Q: What are the target and the starting binder?

A: The target is a DUF4402 domain-containing protein from a Gemmatimonadota bacterium: MRLSLKVSAAVLASLSLAGPVAAQTSGSINATALVRQPITISPGQDLDFGIVLQGTPATIASTDAAAGRFDATGTANANVNIDFTLPTNLVNGANNLPIGSWTGCYNQSAAVNSSGCTAIANMAGTTATSFGNVAGAGRLWVFVGATVSPGAAQAVGTYTNTATLTLTYF

The starting binder is a 74-residue minibinder: QSATATIKISATFDENAEELIKKQPKRKKAAEEIVRAAGLKVIPARGLIDKAVVEVEDKDGKHQIITIYFEGQQ

The predicted pose of the binder on its target:
Amino acid sequence: MRLSLKVSAAVLASLSLAGPVAAQTSGSINATALVRQPITISPGQDLDFGIVLQGTPATIASTDAAAGRFDATGTANANVNIDFTLPTNLVNGANNLPIGSWTGCYNQSAAVNSSGCTAIANMAGTTATSFGNVAGAGRLWVFVGATVSPGAAQAVGTYTNTATLTLTYF
Amino acid sequence: QSATATIKISATFDENAEELIKKQPKRKKAAEEIVRAAGLKVIPARGLIDKAVVEVEDKDGKHQIITIYFEGQQ
Repeated sequence: MRLSLKVSAAVLASLSLAGPVAAQTSGSINATALVRQPITISPGQDLDFGIVLQGTPATIASTDAAAGRFDATGTANANVNIDFTLPTNLVNGANNLPIGSWTGCYNQSAAVNSSGCTAIANMAGTTATSFGNVAGAGRLWVFVGATVSPGAAQAVGTYTNTATLTLTYF
Repeated sequence: QSATATIKISATFDENAEELIKKQPKRKKAAEEIVRAAGLKVIPARGLIDKAVVEVEDKDGKHQIITIYFEGQQ
């Protein structure tokens, strides 16, 4: 008598391997990942009023060649929020120089051109935009301008502070 | 994911500022002439009391920003 019955038992074992366990454990989930480049921001140009007169306001527009500038890179076409932290005074020791009338604009092109930038309507709020697409590279230039308002007896010397840009993907 | 960076803000009050202002129109024009002599196209220029900030276009159409400090500056 041959081992044909053992082959029949192997067929039953094959039946238990074949169908129900594989089919009943068959489930799927979608795995998605949004791949984004890290946002990088470099200080491109300081907002430098140079020498100013006592009692005379001085203005640099965000469209001015002398505008403060942030140079940002990220994922091409990705949505990004623009937020600022902006001072109300420049300081020299105990002396204050009022600064205000903040303006801003941005540009997504390859050119750093401040004169062609898109205006930011609310410098105190969040502005939604995107990185551009410059041959697959995400580019964003952010420009800032302001007015300093010195007093008639403003103490001589150099007054300083910082402007802060925060960029957040959304 | 977010990123944060700062730029510096500065202004200087100098007792000689009124004399420097009288020279500003000539200094802005001289700064533009220097840039043009280097073969660059001037787009806008901002004359400040102590310097000129010049936006330029090179032969390839690339924009740059150049700062030219005036005599008697730091």

Q: Where do they meet?

A: The binder's first strand lies between target residues 157–169 and 46–52, making backbone hydrogen bonds to both stretches. Its first helix and later strands touch nearby target loops. All complexes here are models, and all binding outcomes are predictions drawn from them.

Q: What happens with I9L, V53L and H63Q in the binder?

A: They are predicted to be harmless, with no clear gain, so the starting design remains the reference. Leucine, an isomer of isoleucine, keeps position 9 against target L47, P87, L90 and W102. Binder L53 still meets target A65 and A66, while Q63 trades target A111 for N113.

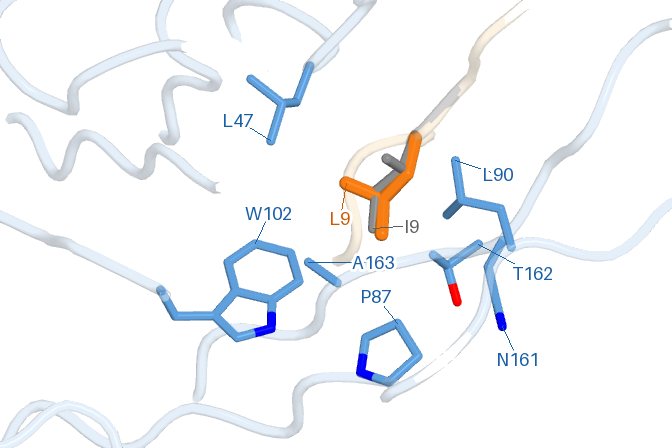
I9L near target L47, L90 and W102, with the old side chain gray, the new one orange and target residues blue. These views use one predicted model apiece and draw its polar contacts as dashes; a bond that most other predictions lack is treated as absent in the text.

Q: What about Q1M, at the tip of the first strand?

A: It is a predicted gain and becomes the reference. Like glutamine, methionine rests on target P38 and Y169 and keeps the backbone bond to Y169. The partners are unchanged, but a nonpolar side chain may suit their rings better than an amide.

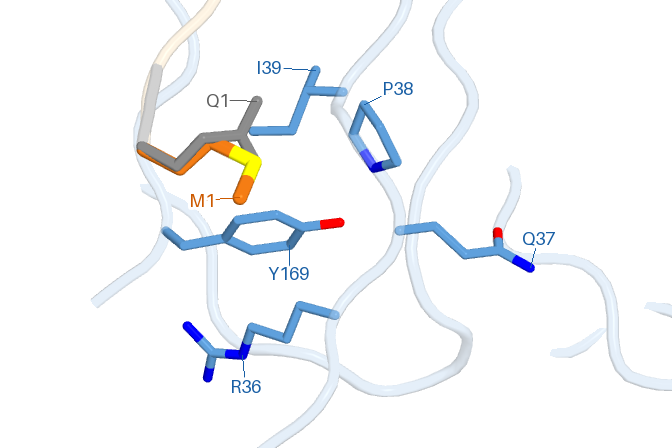
Q1M beside target P38 and Y169.

Q: And S2G, R46E and D50K?

A: They are strongly disfavored by the calculation, which finds no reliable complex. In the reference, binder S2 touches target T168, D50 bonds to the backbone of target I51, and R46 forms a salt bridge with target D64. Glutamate at 46 could repel D64, and glycine could loosen the strand, but their effects cannot be separated.

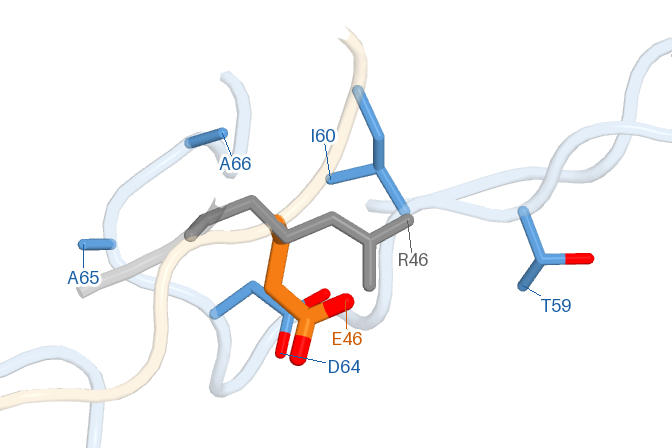
R46E, laid onto the earlier design's pose, near target T59, D64 and A66.

Q: How do I9V, A11P and L48W fare?

A: This design is expected to be a weaker binder. The smaller V9 loses target P87 and A163. Binder P11 adds target V52, L90 and L97, while W48 adds target F49 and A66. The extra packing may not make up for less bulk at 9 and a proline within a paired strand.

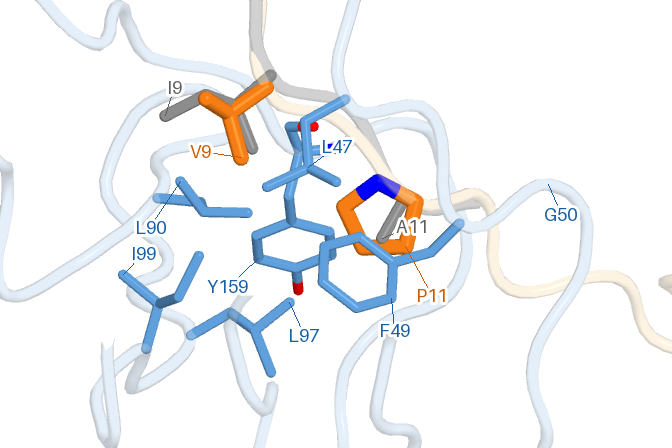
I9V and A11P among target L47, F49, L90 and Y159.

Q: What do A17I, L20A and H63L do?

A: They bring a large predicted loss, and the binder's placement becomes uncertain. In the reference helix, A17 lies against target L53 and L20 grazes target I51, while binder H63 meets target A111. Resizing the helix side chains could disturb that fit, though no single swap can be blamed.

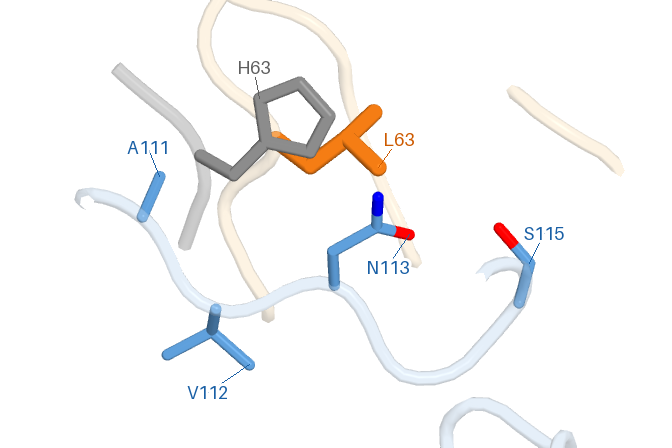
H63L near target A111, V112 and N113.

Q: What comes of A5P, E55A and Q64I?

A: They are predicted to be very harmful. Binder P5 keeps alanine's contact with target I41 and a backbone bond to L165, but neighboring binder T4 loses its bond to target T166. Binder A55 gives up light contacts with target residues 112–115, and I64 leaves target V112. Proline lacks a backbone NH and may strain the strand pairing.

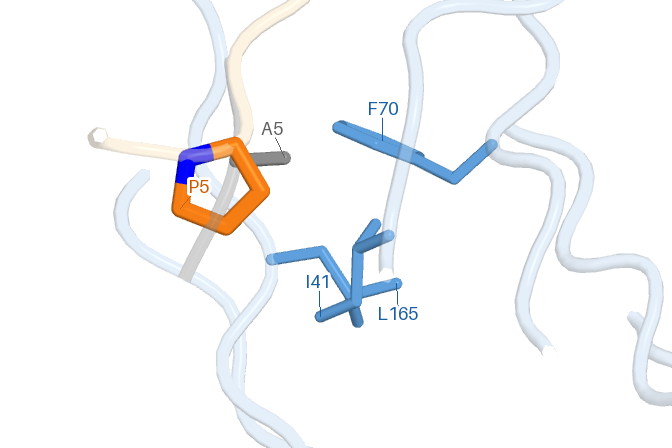
A5P beside target I41, F70 and L165.

Q: How about I9Y, A17W and K51Y?

A: The calculation heavily disfavors them and yields no dependable pose. Binder I9 occupies a nonpolar pocket around target L47 and W102, and A17 sits against target L53, so aromatic rings could crowd either spot. Tyrosine also cannot reproduce binder K51's salt bridge to target D48.

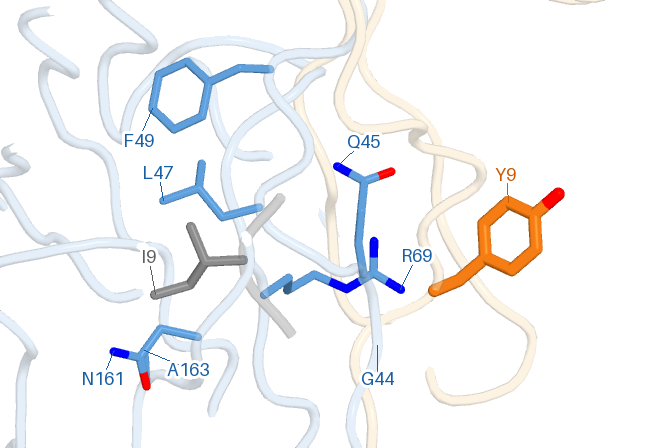
I9Y, laid onto the earlier design's pose, near target L47, F49 and A163.

Q: And S10H, E18Y and I49M?

A: A much weaker binder is expected, with no trustworthy arrangement of the complex. In the reference, binder S10 bonds to target D48 and the backbone of L47 and F49, E18 touches target L53, and I49 meets target I51 and V52. Histidine may be too bulky at 10, but the other swaps could matter as much.

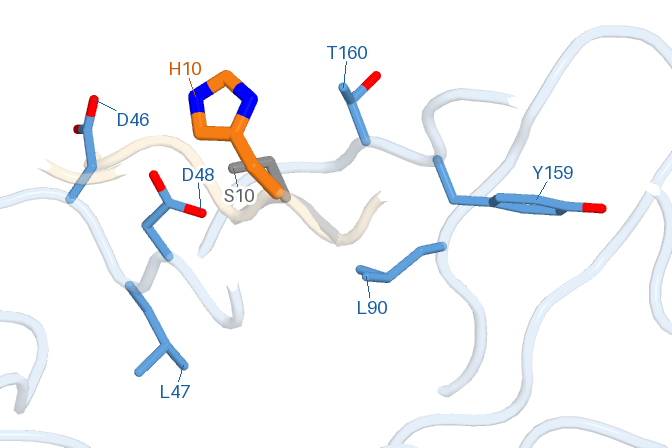
S10H near target L47, D48 and T160.

Q: What is the result of A11V, R46N and H63A?

A: The predicted loss is large, and the model does not settle on a binding position. Valine adds bulk where binder A11 faces target F49, asparagine lacks R46's charge for pairing with target D64, and alanine removes the H63 ring that touches target A111. Any of these might contribute.

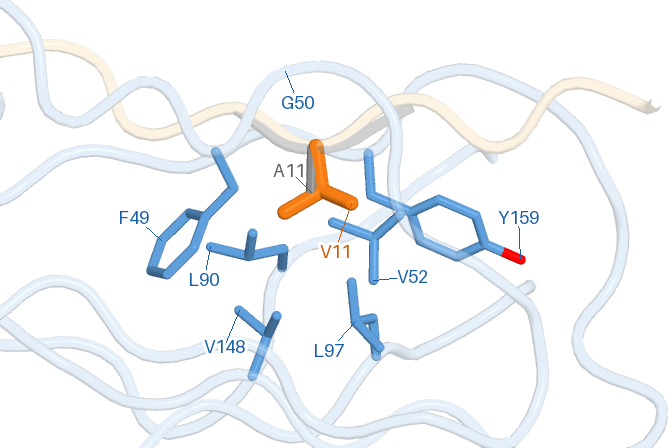
A11V among target F49, V52 and Y159.

Q: Where do A5S, K8T and P44S lead?

A: They are strongly favored by the calculation, and all enter the reference. The swapped positions keep their partners: target I41 and L165 for binder S5, target D46 and L47 for T8, and a slight touch of target A65 for S44. Binder L20 and I21 gain packing against target I51 as other contacts nearby fade. Threonine and serine suit strands better than lysine and proline, respectively, which might help, but the contacts do not explain a gain this large.

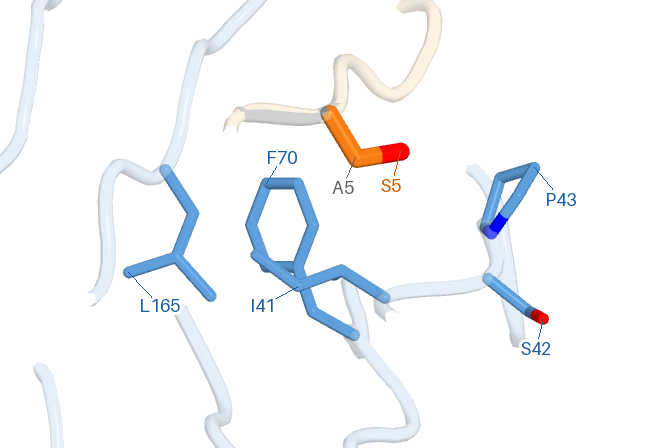
A5S beside target I41, F70 and L165.

Q: What does S10T do alone?

A: It is predicted to be harmful. Threonine keeps the backbone bonds to target L47 and F49 and touches T160, but loses serine's hydrogen bond to target D48. Its extra methyl may reorient the hydroxyl.

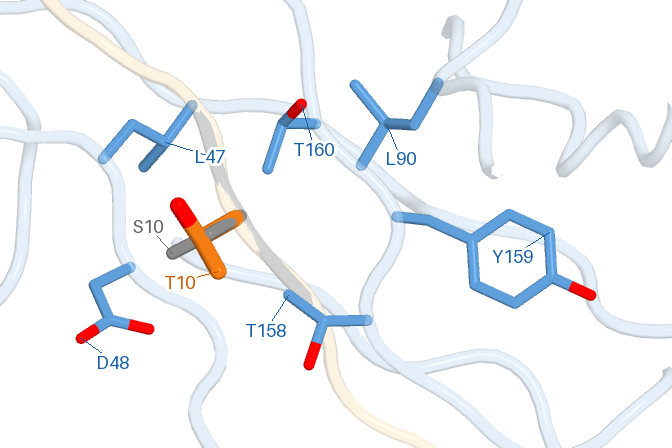
S10T near target L47, D48 and T160.

Q: And E55Q, in the binder's third strand?

A: The calculation disfavors it. In the current reference, glutamate bonds to target S114 and S115, including the S115 backbone. Glutamine retains only the bond to S114, suggesting that a carboxylate is the better acceptor for this loop's hydroxyl and NH groups.

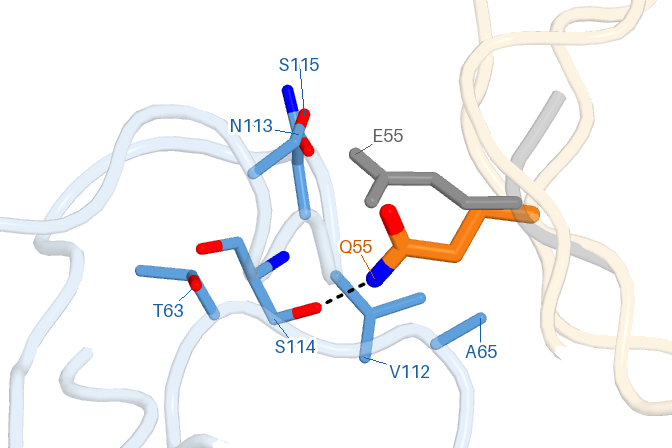
E55Q beside target S114 and S115.

Q: What follows from I7L, E18V and L48A?

A: A large loss is predicted. Binder L7 keeps target P43, G68 and F70 but trades side-chain packing on A163 for R69. Binder V18 and A48 are peripheral, as their predecessors are, yet the helix loses packing on target I51. Isoleucine's branching may fit position 7 better, though that swap is not isolated.

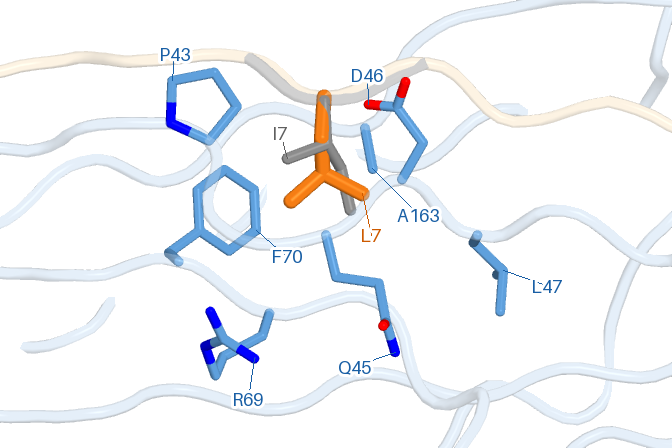
I7L among target P43, R69, F70 and A163.

Q: What about S10T with P25A and Q64D?

A: This design is expected to be a much stronger binder and becomes the reference. Binder T10 again lacks the bond to target D48, position 25 still has no lasting target contact, and D64 only brushes target V112, as glutamine does. However, binder Q24 now bonds to the backbone of target I51, and binder I9 to that of target T160. Since S10T alone is disfavored, the gain probably depends on one or both companion swaps. Removing a helix proline might reposition Q24.

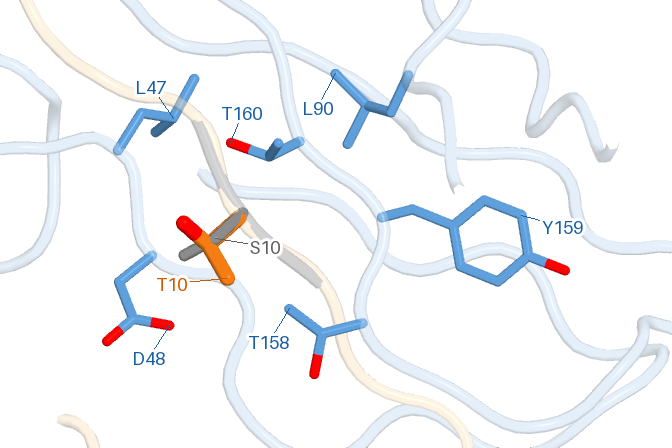
S10T near target D48, T158 and T160.

Q: How do A11T, Q24V and E55H compare?

A: They are predicted to be highly harmful. Binder T11 adds target V52 and L97 to its contact with F49, but puts a hydroxyl in nonpolar surroundings. Binder V24 loses target I51, and H55 touches the serine loop without glutamate's hydrogen bonds. These changes plausibly share the cost.

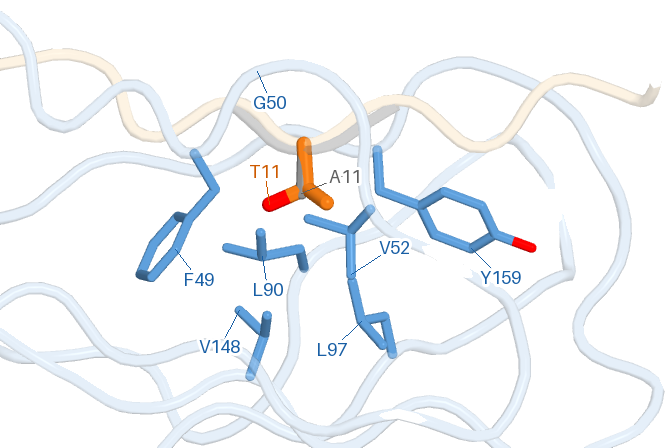
A11T among target F49, V52 and L97.

Q: Which design is best overall?

A: The one carrying Q1M, A5S, K8T, S10T, P25A, P44S and Q64D is expected to be a far stronger binder than the start, and its interface is modeled with confidence: MSATSTITITATFDENAEELIKKQAKRKKAAEEIVRAAGLKVISARGLIDKAVVEVEDKDGKHDIITIYFEGQQ

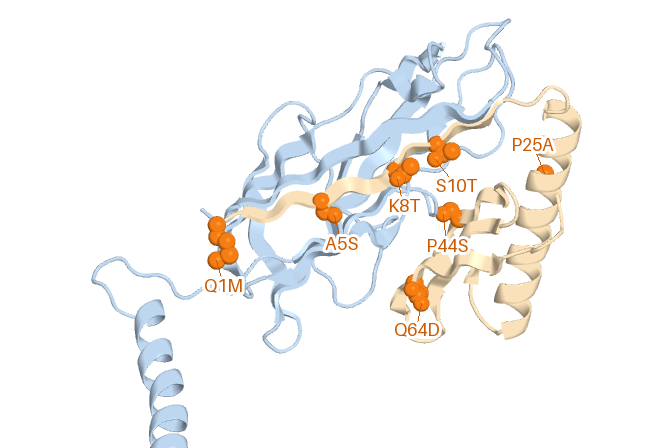
The final complex, with the target pale blue, the binder pale orange and side chains that differ from the start as orange spheres.

Q: What does this target want from a binder?

A: The predictions favor a strand that pairs with the target's backbone on both sides, with nonpolar side chains at binder positions 7, 9 and 13. Isoleucine suits 7, isoleucine or leucine suits 9, and F13 stays throughout, near target V52, L97 and Y159. Methionine is preferred to glutamine at 1, and the best design keeps small residues at 5 and 11.

Beyond that strand, the favored design pairs binder R46 with target D64, K51 with target D48, E55 with target S114 and S115, and Q24 with target I51. The predictions argue against losing those polar partners, placing proline in the first strand, or adding bulk at positions 9, 11 and 17. Most of these warnings come from combined swaps, so the firmest single-position preferences are M1 and E55, while S10T shows that a swap's outcome can depend on what accompanies it.